Designing a minibinder against LSm1

The target is the U6 snRNA-associated Sm-like protein LSm1: MNYMPGTASLIEDIDKKHLVLLRDGRTLIGFLRSIDQFANLVLHQTVERIHVGKKYGDIPRGIFVVRGENVVLLGEIDLEKESDTPLQQVSIEEILEEQRVEQQTKLEAEKLKVQALKDRGLSIPRADTLDEY

The starting design is a minibinder of 94 residues: SMSIRKAKKAIEIFIEAAVKLGPSYDLMRRSLEKWYKEAKDYDKMSKEEKFQFLPALNFALIILQTKHSKDPKMKPKLKKAARLLEELFDEVAQ

Computed backbone of the complex, before any changes:
């Protein structure tokens, strides 16, 4: 991991709110409080942003440590200037329900695809057998 | 396709904006360049893949609008990119 020019910029950004996109797809927003010698970031007042379709919701995480090697995107944001985003913020309760509905819709669509293949006499892997592939 | 052209145009604007900010934004520039290559296959992405791809671009927009909020040349380009992203989100949400 080589982060040298970005690391120098991060020192200047201490105590500013940052958006962090991680390799596993998680999105964090918090105040950058420190950077250690291994490029680990410490964020305070951190929320994890969950996206479903055009909606998002924020889960409070408090103090969060991010390994620099997992960072895909990082930068200062100004919440007062987020007006151009095409996404709609909703409550944590609503975003979790949207996530549940999306997962149920995926399960039903997969179930219909599996049944359609069985009706044609095609074999498909079952979910309980996929671990051995 | 029209959707591929929209995605590539938005990313081109983001790359221009990131380059203008200098080497401290090289991580963002590299991520954007990777996503530019991936945009060639945008029409082949599933709905789920598009809803992973488009929010990442929206994060770049938010950061770049913050850093270019007082730049009279980049500000309208970033507003154009925002409209392109909105159109792409609308297409996927149908």
């Amino acid at each position: 991991m080589n982060y040298m020019p970005g690391t120098a910029s991060l020192i200047e950004d201490i105590d500013k709110k940052h958006l962090v996109l991680l390799r596993d797809g998680r999105t964090l927003i918090g105040f950058l409080r420190s950077i250690d010698q291994f490029a680990n970031l410490v964020l305070h007042q951190t929320v994890e942003r969950i996206h479903v379709g055009k909606k998002y919701g924020d889960i409070p995480r408090g103090i969060f440590v991010v390994r620099g090697e997992n960072v895909v995107l990082l930068g200062e944001i100004d919440l007062e200037k987020e007006s151009d985003t095409p996404l709609q913020q909703v409550s944590i309760e609503e975003i979790l329900e949207e996530q549940r509905v999306e997962q149920q819709t995926k399960l039903e669509a997969e179930k219909l695809k599996v049944q359609a293949l069985k009706d044609r006499g095609l074999s498909i892997p079952r979910a309980d057998t996929l671990d051995e592939y | 396709s029209m959707s591929i052209r929209k995605a590539k145009k938005a990313i081109e604007i983001f790359i221009e904006a990131a380059v203008k900010l200098g080497p401290s934004y090289d991580l963002m520039r590299r991520s954007l360049e990777k996503w530019y290559k991936e945009a060639k296959d945008y029409d082949k992405m599933s709905k789920e893949e598009k809803f992973q791809f488009l929010p990442a671009l929206n994060f770049a927009l938010i950061i770049l609008q913050t850093k270019h909020s007082k730049d009279p040349k980049m500000k309208p380009k970033l507003k154009k990119a925002a409209r392109l992203l909105e159109e792409l989100f609308d297409e996927v949400a149908q």

Every structure and every verdict on binding here comes from computation, and none from measurement.

What happens when the binder takes Leu27Ile in helix 2 and Ile63Lys in helix 3? In the starting design, which serves as the template, Leu27 rests against the target's Tyr3, Val71 and Val72, and Ile63 against its Leu19, Leu73 and Gly75. Predicted binding is greatly reduced, and the model cannot place the binder reliably. A lysine would plausibly pay a high price for burying its charge among leucines, although the substitution at 27 may share the blame.

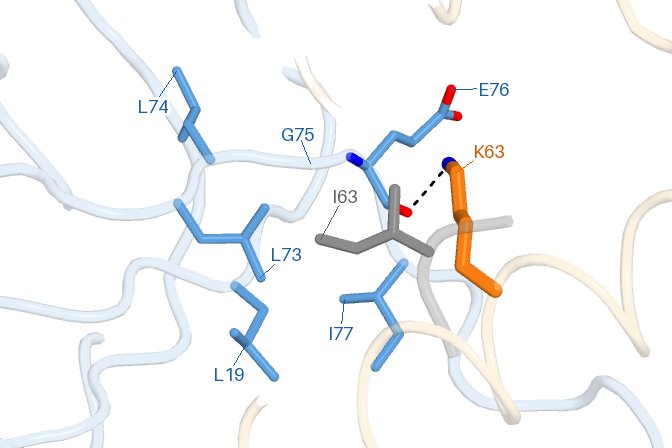
Ile63Lys, with the old side chain in gray, the new one in orange, and target residues including Leu19, Leu73 and Gly75 in blue. In every panel, a dashed line is a polar contact in that particular model; only those that persist from model to model count as bonds in the text.

How does Ser69Arg fare, in a binder loop where the serine only grazes the target's Lys81? This substitution is expected to enhance affinity, and the variant becomes the template. Arg69 makes marginal contact with the target's Asp78, while the binder's Thr66 gains a contact with Glu76. A long, positively charged side chain may suit this acidic stretch of the target even without a close pairing.

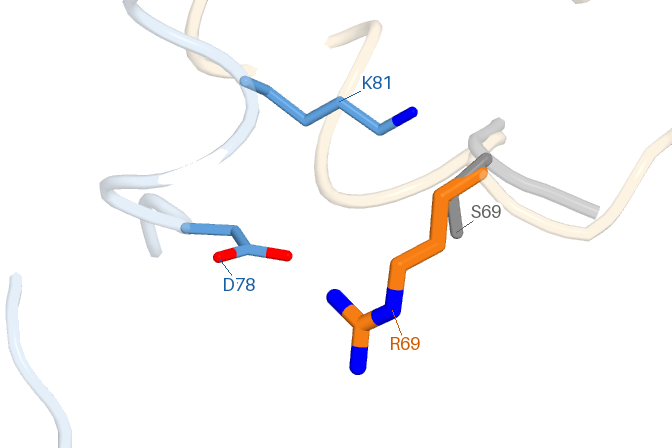
Ser69Arg beside the target's Asp78 and Lys81.

What does Phe89Leu do in the binder's helix 4, where the ring lies against the target's Lys54, Pro86 and Leu87? The variant comes out behind in the prediction, so Phe89 stays. Leucine reaches the same residues, and the list of partners therefore does not explain the loss. The broader aromatic ring may simply cover them more fully.

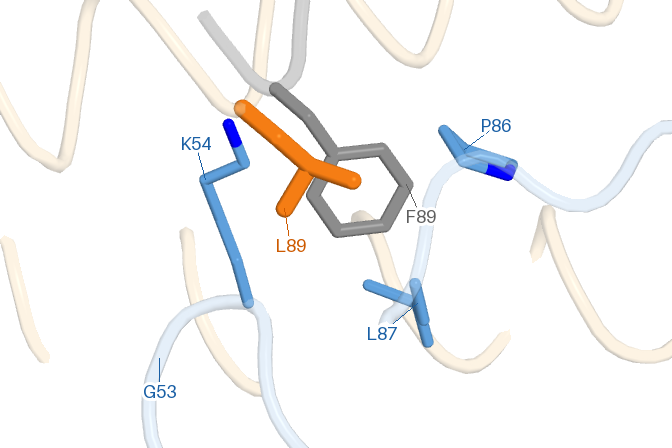
Phe89Leu with the target's Gly53, Lys54, Pro86 and Leu87.

What follows from pairing Phe51Tyr with Gln65Arg, both in helix 3? Phe51 touches the target's Gly53, and Gln65 lies against its Asp84 and hydrogen-bonds to it. The pair is predicted to be strongly deleterious and is dropped. Yet Tyr51 touches both Gly53 and Lys54, and Arg65 forms a salt bridge with Asp84. The binder's Glu48 now sits near the target's Glu102, a possible source of repulsion, but the contacts offer no clear account of so large a loss.

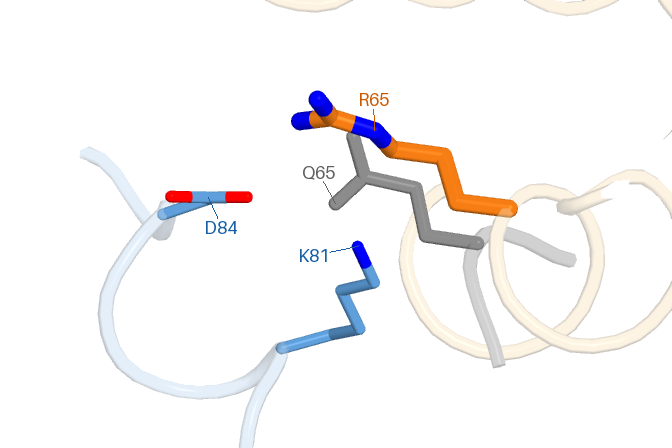
Gln65Arg near the target's Lys81 and Asp84.

How does Leu27Ile behave when combined with Ile62Lys in helix 3? In the current template, Leu27 contacts the target's Met4, Val71 and Val72, and Ile62 leans on its Ile77. This variant is far less likely to bind, by the model, and no dependable bound arrangement emerges. Both variants containing Leu27Ile have ended this way, which casts suspicion on a side chain that branches next to the helix backbone. Each also introduces a lysine, however, so the cause remains open.

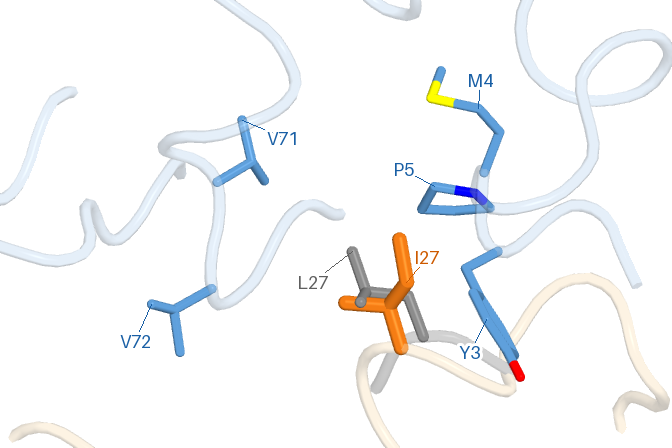
Leu27Ile among the target's Tyr3, Met4, Pro5, Val71 and Val72.

What if Gln65Arg comes with Ala93Glu, near the end of helix 4? Gln65 has its hydrogen bond to the target's Asp84, and Ala93 touches the target's Lys54. Predicted binding is reduced, and the template stands. Arg65 now lies near the like charge of the target's Lys81, Glu93 touches Lys54 without forming a salt bridge, and the binder's Glu86 loses contact with the target's Pro86. Neither new charge seems to find a useful pairing, though their effects cannot be separated.

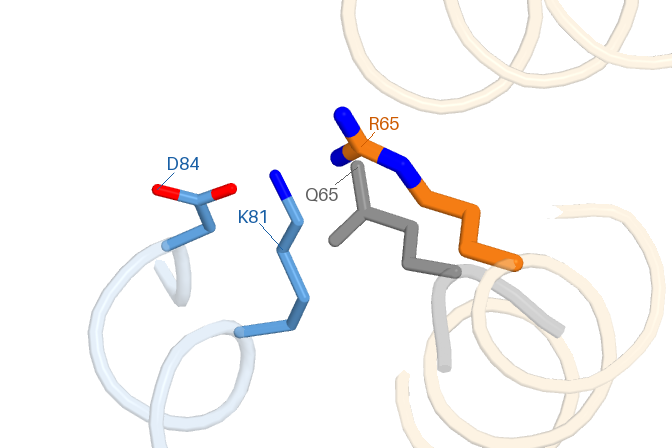
Gln65Arg with Lys81 and Asp84 of the target.

And what of Gln65Trp alone, which puts a large aromatic ring in place of that same partner of Asp84? It is expected to reduce affinity sharply. Trp65 settles against the target's Lys81 instead of Asp84, the binder's Glu86 again leaves the target's Pro86, and Phe51 picks up the target's Lys54. The bulky, rigid ring probably fits poorly beside this charged target loop, a cost that could go well beyond the missing hydrogen bond.

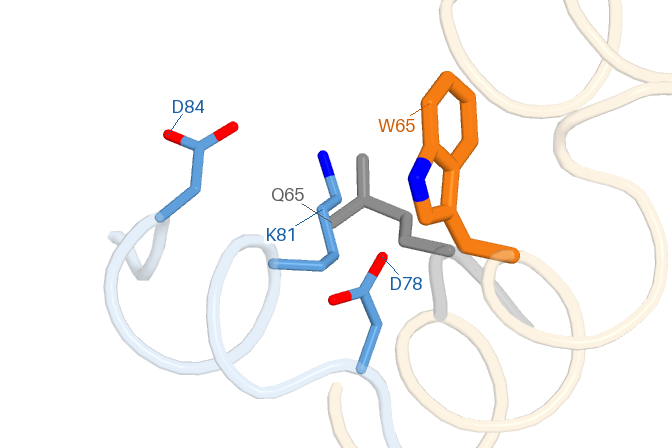
Gln65Trp alongside the target's Asp78, Lys81 and Asp84.

What comes of making Phe59Tyr and Ile62Met together in helix 3? Phe59 sits on the target's strands, touching Leu19, Leu21, Thr27 and His51, while Ile62 touches Ile77. Predicted binding is improved, and both substitutions join Arg69 in the template. Tyr59 gives up Leu21 but keeps the other partners and adds hydrogen bonds to the target's Arg49 and His51. Met62 reaches Glu82 as well as Ile77. Elsewhere, Phe51 gains the target's Lys54, the binder's Trp35 loses Leu73, and Gln65 lies less snugly against Asp84. Tyrosine plausibly suits a patch that mixes nonpolar surface with polar groups, but this variant cannot apportion the credit.

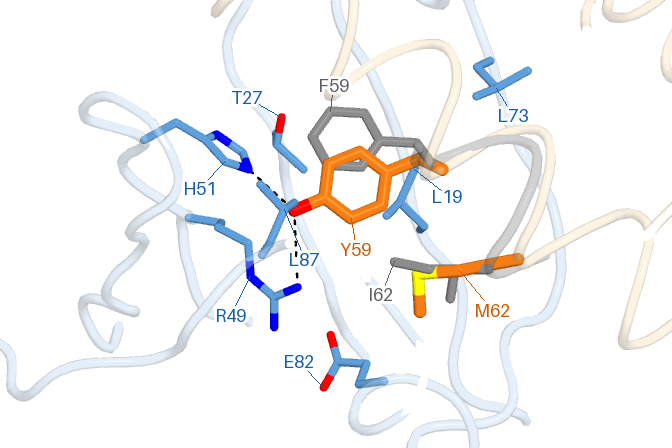
Phe59Tyr and Ile62Met with target residues including Leu19, Thr27, Arg49, His51 and Glu82.

How does the design respond to Phe51Leu, now that the ring covers the target's Gly53 and Lys54? The substitution is predicted to be deleterious and is not kept. Leu51 retains Gly53 but no longer reaches Lys54, which suggests that a flat ring spans this target loop better than a smaller, branched side chain.

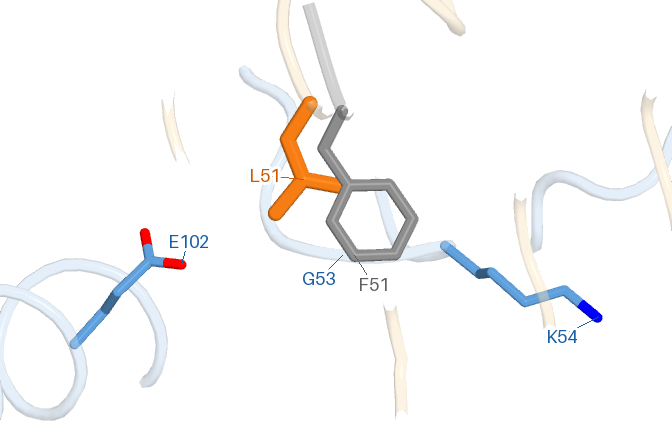
Phe51Leu near the target's Gly53, Lys54 and Glu102.

Suppose Phe51Leu is accompanied by Trp35Val in helix 2, where the tryptophan rests on the target's Leu21 and Val72: what then? The variant falls far behind the template in the prediction, with no trustworthy placement on the target. Since Phe51Leu alone costs less, Trp35Val appears to add to the damage. Valine is probably too small to cover the hydrophobic surface that the tryptophan buries.

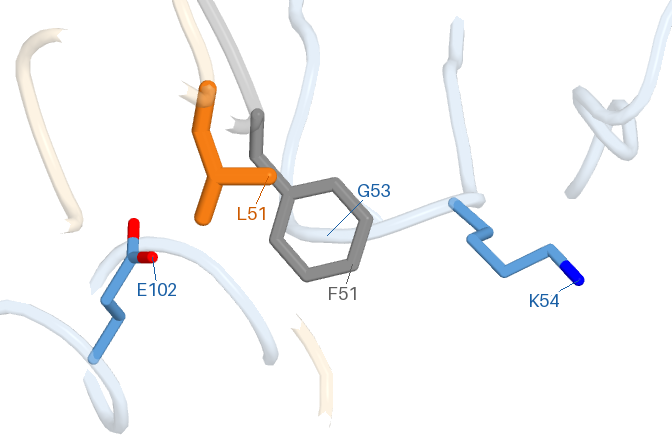
Phe51Leu shown with Gly53, Lys54 and Glu102 of the target.

What is the effect of Phe51Trp together with Ile63His? In the template, Phe51 contacts the target's Gly53 and Lys54, and Ile63 its Leu73 and Gly75. Predicted binding is greatly reduced. Trp51 extends to the target's Pro86 and Leu87, and His63 trades Leu73 for Glu76, hydrogen-bonding to its backbone. Although some other contacts appear, the binder's Phe89, Asp90 and Ala93 all lose the target's Lys54, including the salt bridge from Asp90. The larger ring may crowd out helix 4, or histidine may be too polar for its site. Either way, new contacts must be weighed against those they displace.

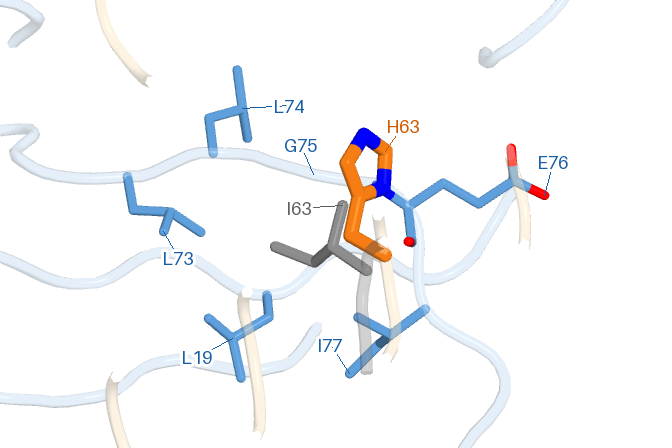
Ile63His with target residues including Leu73, Gly75 and Glu76.

What does Ser24Val bring to a binder loop that brushes the target's Pro5, Gly6 and Ser9? Predicted binding is essentially unchanged, and the template keeps its serine. Val24 has no consistent contact with the target, so this position probably lies outside the working interface.

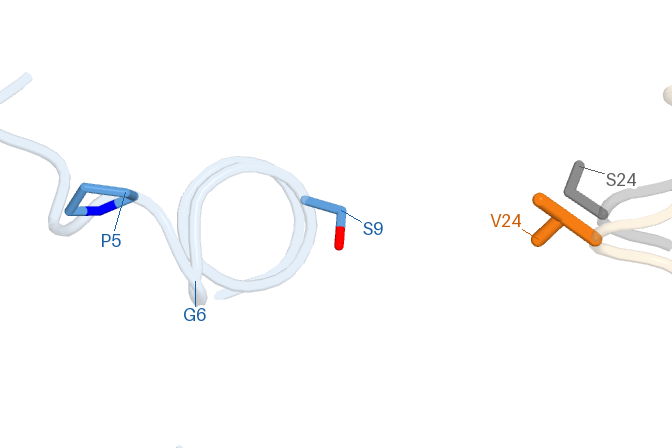
Ser24Val near the target's Pro5, Gly6 and Ser9.

How does Met62Glu fare, placing a negative charge where methionine touches the target's Ile77 and Glu82? It is predicted to be about neutral and is not adopted. Glu62 gives up both contacts and only skims the target's Thr85, while the binder's Arg69 forms a salt bridge with Asp78. Either the methionine contacts are worth little or the new bridge offsets their loss.

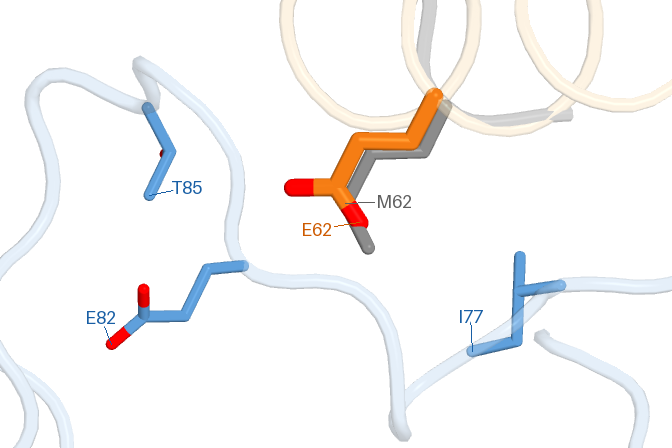
Met62Glu with the target's Ile77, Glu82 and Thr85.

What about the opposite charge, Met62Arg, at the same site beside Ile77 and Glu82? The variant comes out roughly level in the prediction, and Met62 remains. Arg62 still touches Ile77, presumably through the hydrocarbon part of its side chain. Tolerance of either charge suggests a partly exposed position, and hints that Tyr59 was the more useful half of the earlier pair.

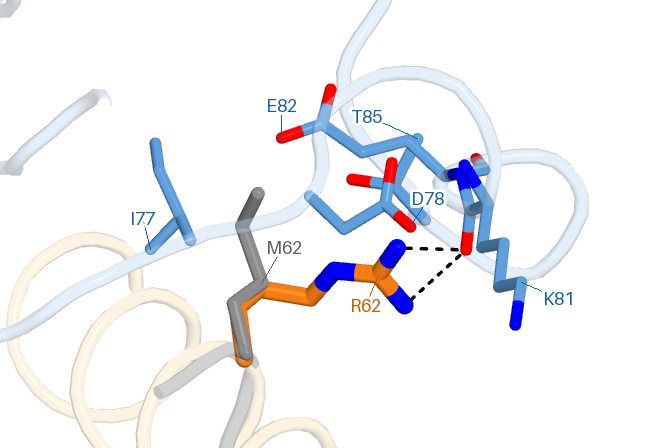
Met62Arg among target residues including Ile77, Lys81 and Glu82.

What does Phe51Tyr do on its own, adding a hydroxyl to the ring that lies on the target's Gly53 and Lys54? Affinity is expected to stay about the same, so the template is retained. Tyr51 holds both contacts, though the binder's Ala93 loses Lys54. This fits a preference for a ring of about this size. The large loss seen with Gln65Arg therefore seems to depend on that partner or on the earlier template.

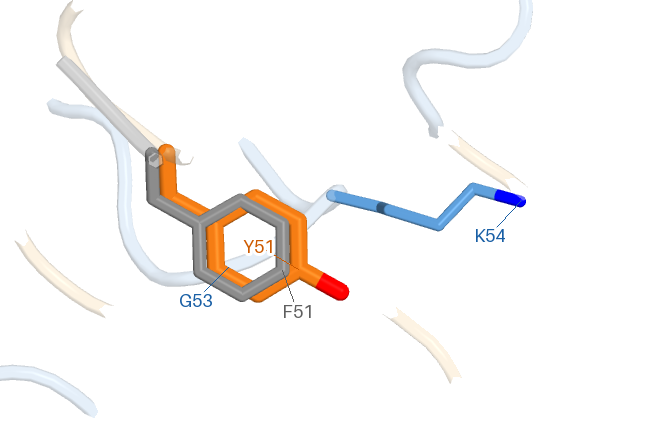
Phe51Tyr beside the target's Gly53 and Lys54.

What happens with Ser31Leu in helix 2 plus Phe51Asn? Ser31 hydrogen-bonds to the backbone of the target's Val72, and Phe51 covers Gly53 and Lys54. By the model, this variant is less likely to bind. Leu31 exchanges the hydrogen bond for nonpolar contact with Val72 and Leu73, and the binder's Trp35 loses Val72. Asn51 leaves the target loop and hydrogen-bonds to Glu102. Losing either the backbone bond or the aromatic cover could account for the result.

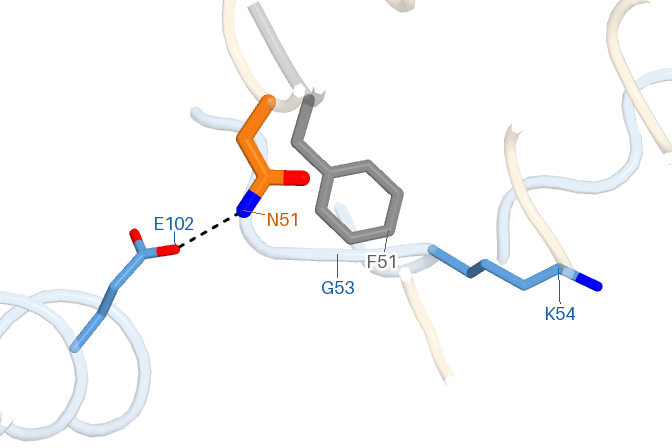
Phe51Asn with the target's Gly53, Lys54 and Glu102.

How does Ala60Tyr play out in helix 3, where the alanine only just reaches the target's Leu73? It is predicted to be strongly deleterious. Tyr60 does press against Leu73, but the binder shifts on the target. Helix 3 gains some contacts, while in helix 2 Met28 loses the target's Leu73, Ser31 its bond to Val72, and Trp35 its contact with Leu21. The small alanine seems to leave room for both helices to sit properly, whereas tyrosine acts as a wedge.

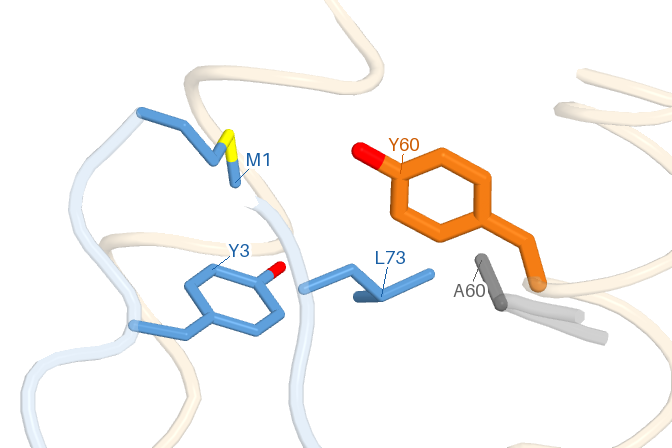
Ala60Tyr near the target's Met1, Tyr3 and Leu73.

What results from Pro55Lys in helix 3, where the proline lies against the target's His51? The variant comes out ahead in the prediction and becomes the template. Lys55 keeps the His51 contact and adds hydrogen bonds to the target's Thr27 and the backbone of Gly25. The binder's Trp35 regains Leu73 and Tyr59 reaches Leu87, although Ala93 loses Lys54. Lysine's long stem probably preserves the packing while its amino group reaches acceptors that proline cannot use. Removing a proline may also relax the helix.

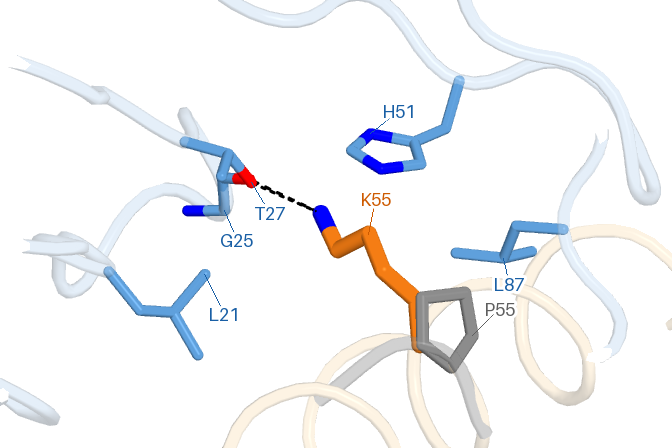
Pro55Lys with target residues including Gly25, Thr27 and His51.

What does Gln65Arg do by itself, replacing the glutamine that hydrogen-bonds to the target's Asp84? Predicted binding is about unchanged, and Gln65 stays. Arg65 has only glancing contact with Lys81 and Asp84, and the binder's Glu48 loses the target's Lys106. The hydrogen bond thus appears dispensable here. Both Gln65Arg and Phe51Tyr are near neutral singly, so their earlier joint loss may reflect the combination or the different template.

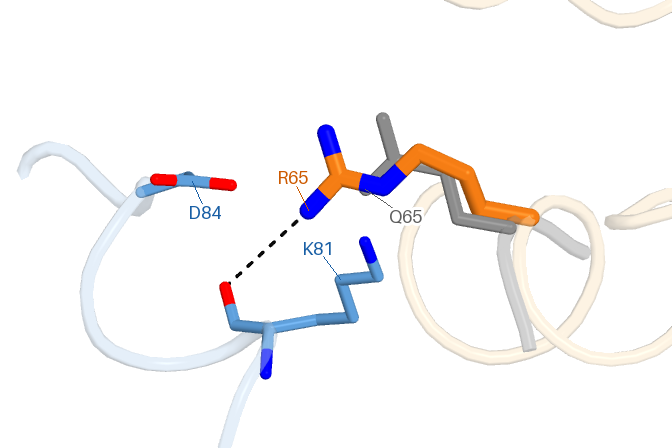
Gln65Arg alongside Lys81 and Asp84 of the target.

The best design carries Pro55Lys, Phe59Tyr, Ile62Met and Ser69Arg. Its predicted binding is greatly improved over the start, and its interface is modelled with confidence. Its sequence is: SMSIRKAKKAIEIFIEAAVKLGPSYDLMRRSLEKWYKEAKDYDKMSKEEKFQFLKALNYALMILQTKHRKDPKMKPKLKKAARLLEELFDEVAQ

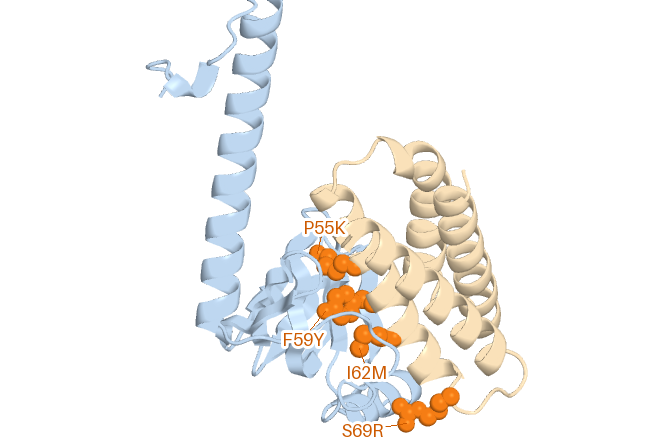
The final complex, with the target in pale blue, the binder in pale orange and the side chains that differ from the start as orange spheres.

The predictions favor a binder that covers LSm1's hydrophobic strand surface and meets the polar groups around it. On helix 2, this means nonpolar Leu27 and Met28 and a large Trp35 over the target's Leu21 and Val71 to Leu73, with a small Ser31 bonding to the backbone. On helix 3, it means side chains that both pack and hydrogen-bond, Lys55 and Tyr59, facing the target's Gly25, Thr27, Arg49 and His51, along with a nonpolar Ile63. Around the target's Lys54, they favor phenylalanine or tyrosine at binder position 51 and phenylalanine at 89. At the rim, the binder's Lys67, Arg69, Lys79 and Asp90 form modelled salt bridges with the target's Glu76, Asp78, Asp84 and Lys54, respectively.

Binder positions 24 and 62 look comparatively tolerant. The predictions argue against bulky rings at 60 and 65, leucine at 51 or 89, and a small residue at 35. They also suggest caution with isoleucine at 27 and with charged or polar residues at 63, although those appear only in combination with other substitutions.